# Side-chain substitutions at the interface of a helical minibinder

The binder covered a largely helical, hydrophobic surface on a Corynebacterium protein annotated as a mycothiol-dependent maleylpyruvate isomerase metal-binding domain-containing protein. Two stretches of the target chain formed this surface, one rich in leucine and the other carrying a tryptophan and a pair of lysines. All structures and binding effects described here were computed, and none was measured experimentally.

Target sequence: MPTLGRMSFSIAERARLVQSLLSVGPDAPTLCEGWTAHHLAAHLLIRERKLLATAGMFVPPLSGITDRAMASQLGRPFEDVVQEWGRGPRGAWKLIDKKVNVAEHFVHHEDVRRPQGMEARGFSTPEIAELYAALRTASAAFGQSSAVVELWPHGQLPIYAGDRHAAERVQIHGDVGELLLYTFGRPVLKLDFVGNEELVRRRSV

Starting sequence of the 65-residue binder: MTPEEARSAYIGFSAFLKRSYRMHARMLAATDDEDDREVNIGFMIFNVEFLEELTDVYNDFMASQ

Predicted starting complex, target first:
Amino acid sequence: MPTLGRMSFSIAERARLVQSLLSVGPDAPTLCEGWTAHHLAAHLLIRERKLLATAGMFVPPLSGITDRAMASQLGRPFEDVVQEWGRGPRGAWKLIDKKVNVAEHFVHHEDVRRPQGMEARGFSTPEIAELYAALRTASAAFGQSSAVVELWPHGQLPIYAGDRHAAERVQIHGDVGELLLYTFGRPVLKLDFVGNEELVRRRSV
Amino acid sequence: MTPEEARSAYIGFSAFLKRSYRMHARMLAATDDEDDREVNIGFMIFNVEFLEELTDVYNDFMASQ
């Protein structure tokens, strides 16, 4: 019997985000300030197809390339941009997509869903494990906190971040997806804090 | 942007990409897990491609000065 492979979260979420983008249409708001769904779709495609435009975020002489790439995609039909992104990663992205794009796809999918008033999603046990791994990586964002930041995802081991030598501790309890959204600076539907929340800092990414 | 600023940024970013390449090569050598191996190979390829394109843009900028 051949062994059936498990679809990675990044691939499954890509397909789900494509459907959500097509459903809400190009002018729908997103949680990314100033971005419609069309802007978000352009960003998703550029990130995976235009190494030079991505470099423009880090190398000032290249910033004009970034701006031109965005303008170019905004000039295309929305559906074409979404479908092209939906066809999947190319080149080296094929190899790193399953680890690198878990948070990218999840958070940007919620950027489309939350303005529509949609509730938090449930995920399968394997998907929760992938979201947990992404949260563990993203927890570095708490490094400027004045406390030990403890993330307590339901049904998973806690993650310790922030200033590991600090006297103060802040515990944050909730579903792994809500914790991931919080870590990326997004509004959340339900998290429970124990301790002084003002000691938590989240680095912008 | 001045040529001096561009040279400094290029040197710094290319050094970062080379360090990243070497780190992923070490991680590739240290793991038997096929998914980890694939991801590390992917990052190594990505760093090489990025450096090549960055170098091309840098050389074009400097030639235009």

The first target stretch comprised Leu51, Leu52, Ala55, Val59, Pro61, Leu62 and Ile65, and the second Ala92, Trp93, Leu95, Ile96, Lys98, Lys99 and Val100. The binder's second helix crossed both and was the site of every substitution. Each trial changed one residue of the reference, meaning the best design up to that point, and was judged against it.

## The second helix across the target face

In trial 1, p.Glu53Leu was predicted to be deleterious. Binder Glu53 had rested against target Leu51 and Leu52, whereas the leucine variant could not be placed on the target with confidence. Leucine might seem well matched to such neighbors, but glutamate can offer its methylene groups to a nonpolar surface while keeping its charge in water, which may have suited this site better.

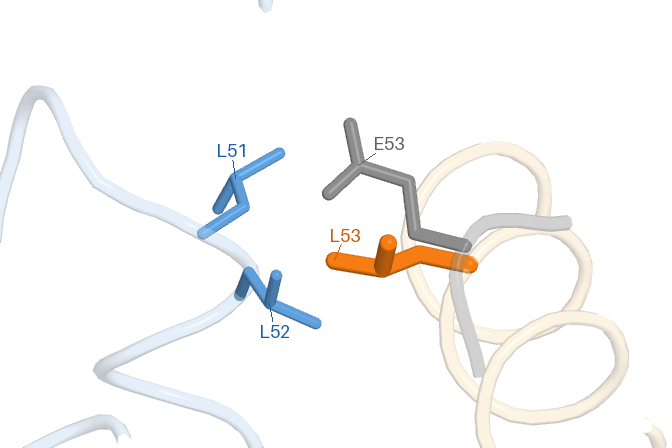
The site of p.Glu53Leu, with the old side chain in gray, the new one in orange and target Leu51 and Leu52 in blue. Here and below, any dashes link polar atoms that lie close in one sampled model; the text goes by what most predictions agree on, which may be fewer bonds.

Trial 2 introduced p.Phe46Leu, which came out far ahead in the prediction and became the reference. Binder Phe46 had contacted target Leu51, Ala92 and Trp93. Leu46 kept Ala92 and Trp93 and, in this model, met Ile96 in place of Leu51. The smaller, branched side chain probably fitted this hydrophobic patch more easily than a rigid ring.

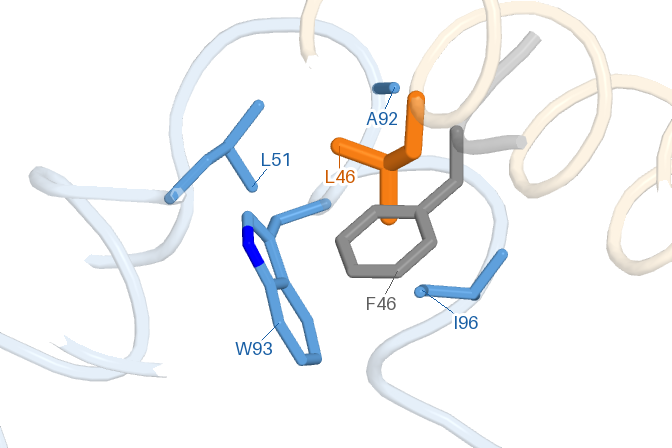
The substitution p.Phe46Leu among target Leu51, Ala92, Trp93 and Ile96.

With p.Phe50Met, in trial 3, the design was more likely to bind, by the model, and the substitution was retained. Binder Phe50 had lain against target Leu52 and Ala55 in the reference. Met50 lay against Leu51 and Ala55, while binder Glu53 lost its contact with Leu51. Methionine is nonpolar but flexible, and it may have followed the contour of this aliphatic surface more closely.

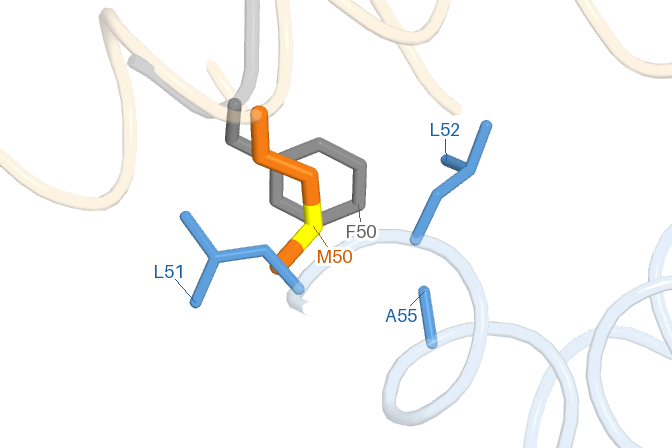
The substitution p.Phe50Met with target Leu51, Leu52 and Ala55.

In trial 4, p.Glu38Lys was predicted to be beneficial and was also carried forward. Binder Glu38 had touched target Leu95 and formed a salt bridge with Lys98. Lys38 kept only the Leu95 contact, and binder Leu46 lost contacts with target Leu51 and Ile96 that were present in the reference model. These losses did not explain the gain. One possibility is that lysine eased repulsion within a very acidic stretch of the binder.

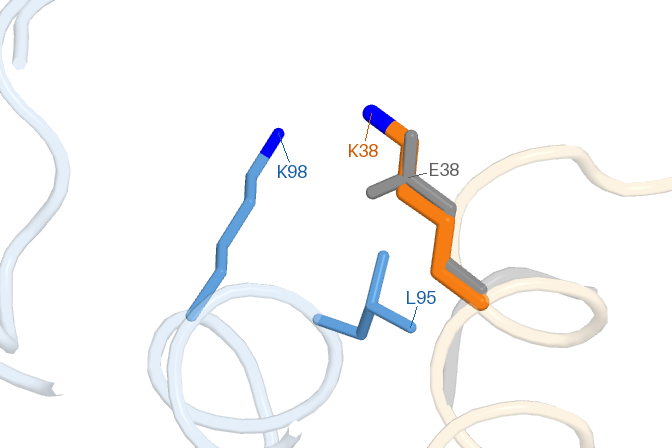
The substitution p.Glu38Lys beside target Leu95 and Lys98.

## Beside target Leu51 and Leu52

The p.Glu53Thr variant of trial 5 came out behind in the prediction. Threonine contacted target Leu52, as glutamate had, and binder Val39 gained a contact with target Ile96, so the contacts gave no clear reason. Threonine favors helices less than glutamate does, but the earlier result with leucine, a good helix former, suggested that losing the carboxylate also mattered.

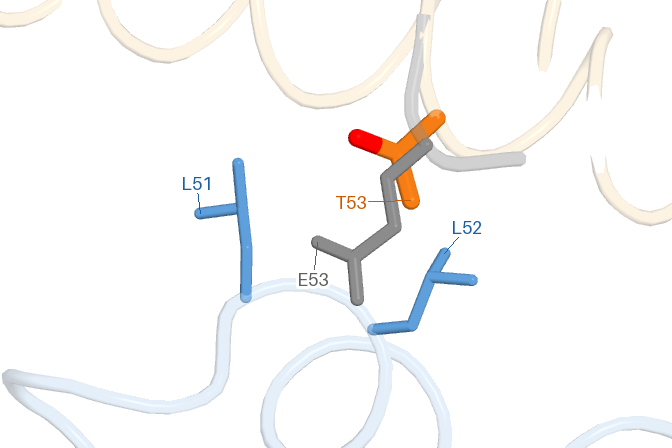
The substitution p.Glu53Thr next to target Leu51 and Leu52.

In trial 6, p.Glu49Gly left the design less likely to bind, by the model. Both the old and the new residue only grazed target Leu51, and binder Leu46 regained its contact with that leucine. Since little direct packing was at stake, the cost may have come from losing the charge or from placing a flexible glycine within the helix.

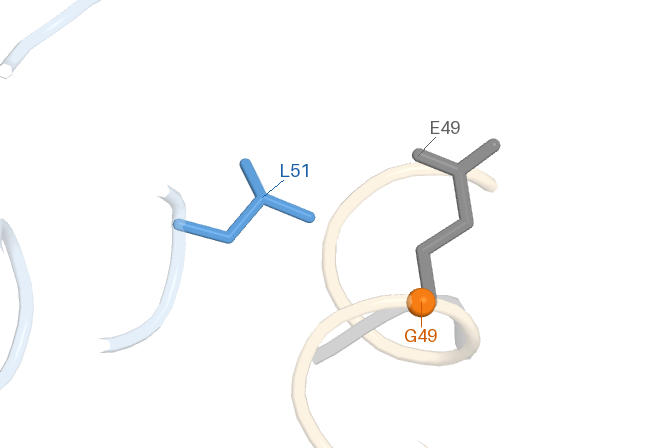
The substitution p.Glu49Gly near target Leu51.

## The lysine pair and the adjoining hydrophobic patch

Trial 7, p.Asp35Glu, was predicted to be neutral, and the reference stood. Binder Asp35 had lain against target Lys98 and Lys99, with a salt bridge to Lys98. The longer glutamate touched both lysines but lost the bridge, while binder Val39 picked up target Ile96. Keeping a negative charge near the lysines may have been sufficient.

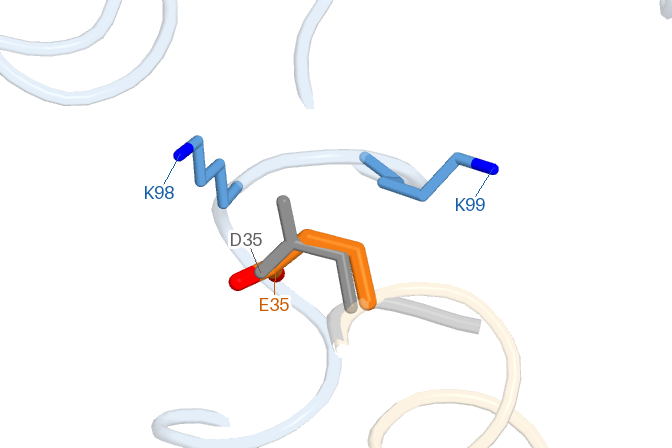
The substitution p.Asp35Glu opposite target Lys98 and Lys99.

In trial 8, p.Asp36Trp came out about level in the prediction and was not adopted. The salt bridge from binder Asp36 to target Lys99 gave way to tryptophan packing against the same lysine, and binder Leu46 gained a contact with target Ile96. An indole ring can lie along the aliphatic part of a lysine, and the new packing plausibly offset the lost ion pair.

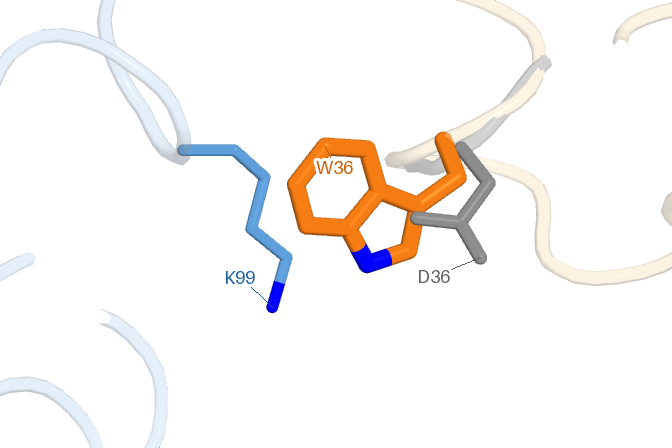
The substitution p.Asp36Trp with target Lys99.

In trial 9, p.Gly42Tyr was predicted to be strongly deleterious. Binder Gly42 had sat just within reach of target Ala92, Leu95 and Ile96, and with tyrosine there the model found no reliable binding arrangement. The absence of a side chain probably let the helix approach this patch closely, leaving no room for a ring.

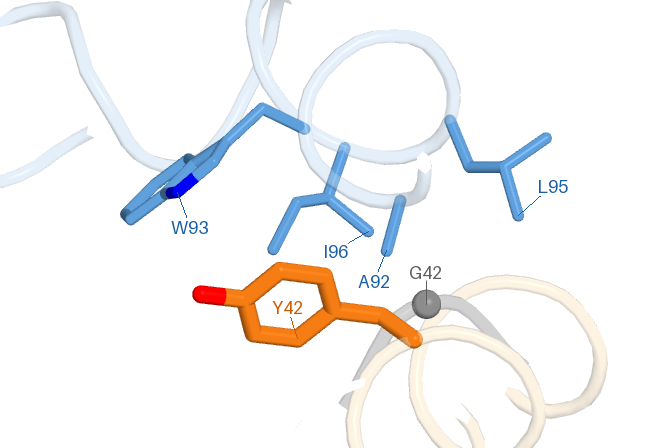
The substitution p.Gly42Tyr with target Ala92, Trp93, Leu95 and Ile96.

The p.Asp35Tyr variant of trial 10 fell far behind in the prediction. Where aspartate had engaged target Lys98 and Lys99, the tyrosine variant yielded no dependable complex from which to read contacts. Given that glutamate had been tolerated, the likely causes were the loss of negative charge, the added bulk, or both.

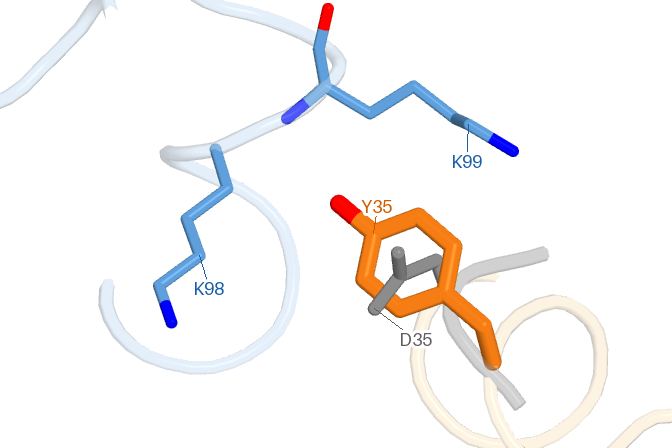
The substitution p.Asp35Tyr beside target Lys98 and Lys99.

## Binder positions 49 and 42

In trial 11, p.Glu49Lys made binding less likely, by the model. Lysine, like glutamate, made only marginal contact with target Leu51, and binder Leu46 gained a contact with target Ile96. Because lysine is well accommodated in helices, the result pointed toward a role for the negative charge, although the contacts showed no target partner for it.

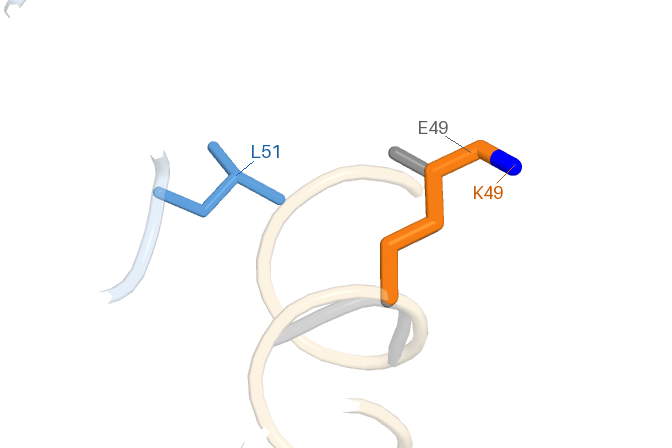
The substitution p.Glu49Lys near target Leu51.

Trial 12 tested p.Glu49Trp, which was predicted to be severely deleterious. The glutamate had merely brushed target Leu51, yet the variant's position on the target became uncertain. A large hydrophobic group apparently could not exploit the nearby leucine, and it may have crowded its neighbors in addition to removing the charge.

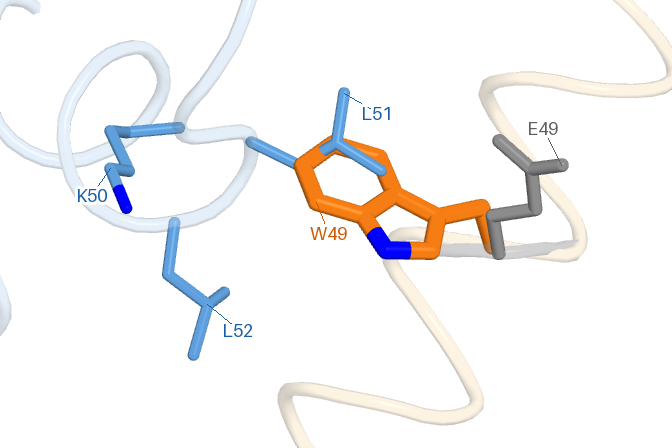
The p.Glu49Trp variant laid onto the earlier design's pose, with target Lys50, Leu51 and Leu52.

With p.Gly42Met, in trial 13, the design was much less likely to bind, by the model. Glycine had faced target Ala92, Leu95 and Ile96, and no trustworthy placement emerged for the methionine variant. Even a flexible, nonpolar side chain seemed too large for this space.

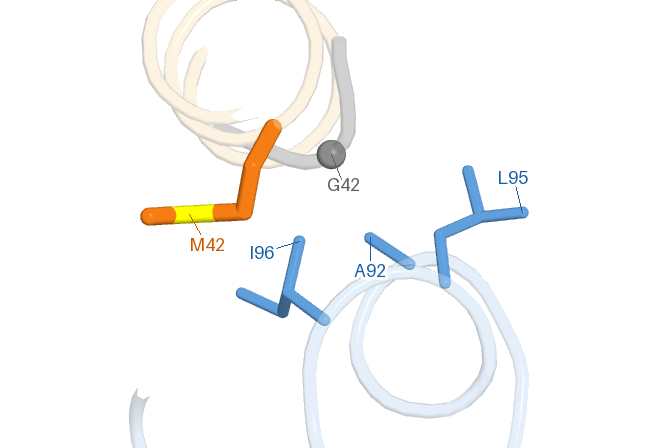
The substitution p.Gly42Met with target Ala92, Leu95 and Ile96.

In trial 14, p.Glu49Arg came out far behind in the prediction. Arginine kept the glancing contact with target Leu51, and binder Leu46 again gained target Ile96, so the contacts did not account for the large loss. All the replacements tried at position 49 removed an acid and were disfavored, which would fit a contribution of Glu49 to the binder's own stability or charge balance.

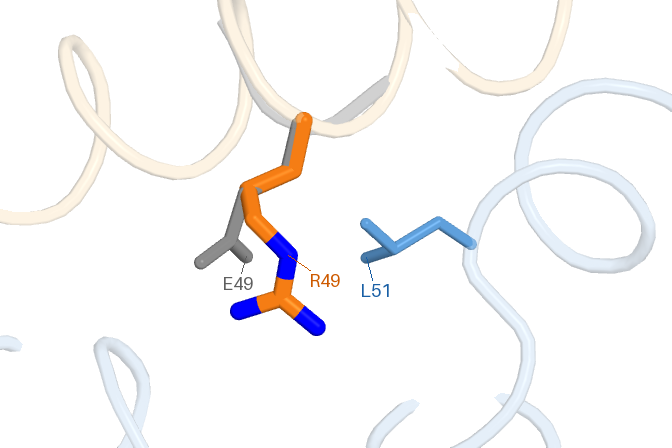
The substitution p.Glu49Arg alongside target Leu51.

For p.Gly42Val, in trial 15, the predicted effect was strongly deleterious. The light contact of glycine with target Ala92, Leu95 and Ile96 gave way to a complex that could not be modelled with confidence. Valine is much smaller than tyrosine, yet it fared similarly, consistent with very little clearance at this position.

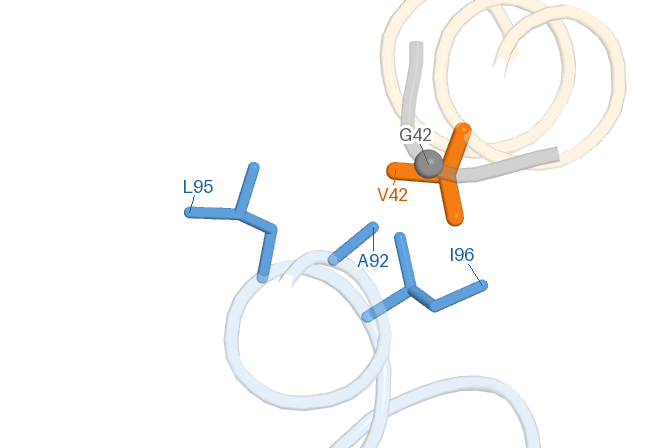
The substitution p.Gly42Val with target Ala92, Leu95 and Ile96.

## The interface as a whole

The best design was the one from trial 4, which combined p.Phe46Leu, p.Phe50Met and p.Glu38Lys. It came out far ahead of the starting design in the prediction, and its interface was modelled with confidence.

Final binder sequence: MTPEEARSAYIGFSAFLKRSYRMHARMLAATDDEDDRKVNIGFMILNVEMLEELTDVYNDFMASQ

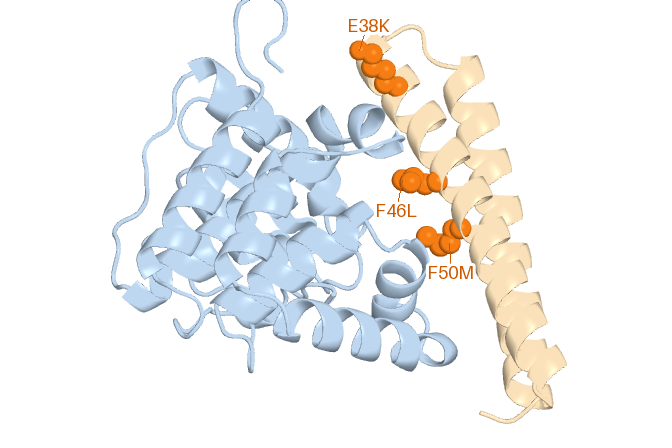
The final complex, with the target in pale blue, the binder in pale orange and the substituted side chains Lys38, Leu46 and Met50 as orange spheres.

The predictions favored a binder that laid a nonpolar helical face across both target stretches. Binder Val39, Ile41, Phe43, Ile45 and Leu46 covered the patch from target Ala92 to Val100, while binder Met50, Glu53, Leu54 and Val57 covered the region around target Leu51, Leu52 and Ala55. Binder Met1, Ala9 and Phe13 added contacts around target Val59, Pro61 and Leu62. Many of these positions were never varied, so their roles rested on modelled contacts alone.

At the center, the predictions preferred nonaromatic hydrophobic side chains to phenylalanine, most strongly leucine at position 46 and also methionine at 50. Near the target's lysines they favored an acid at position 35, accepted aspartate or tryptophan at 36, and preferred lysine to glutamate at 38 despite the loss of a salt bridge. They also favored keeping glycine at 42 and glutamate at 49 and 53. The changes to avoid, by the model, were above all added bulk at position 42, tyrosine at 35, and tryptophan or arginine at 49.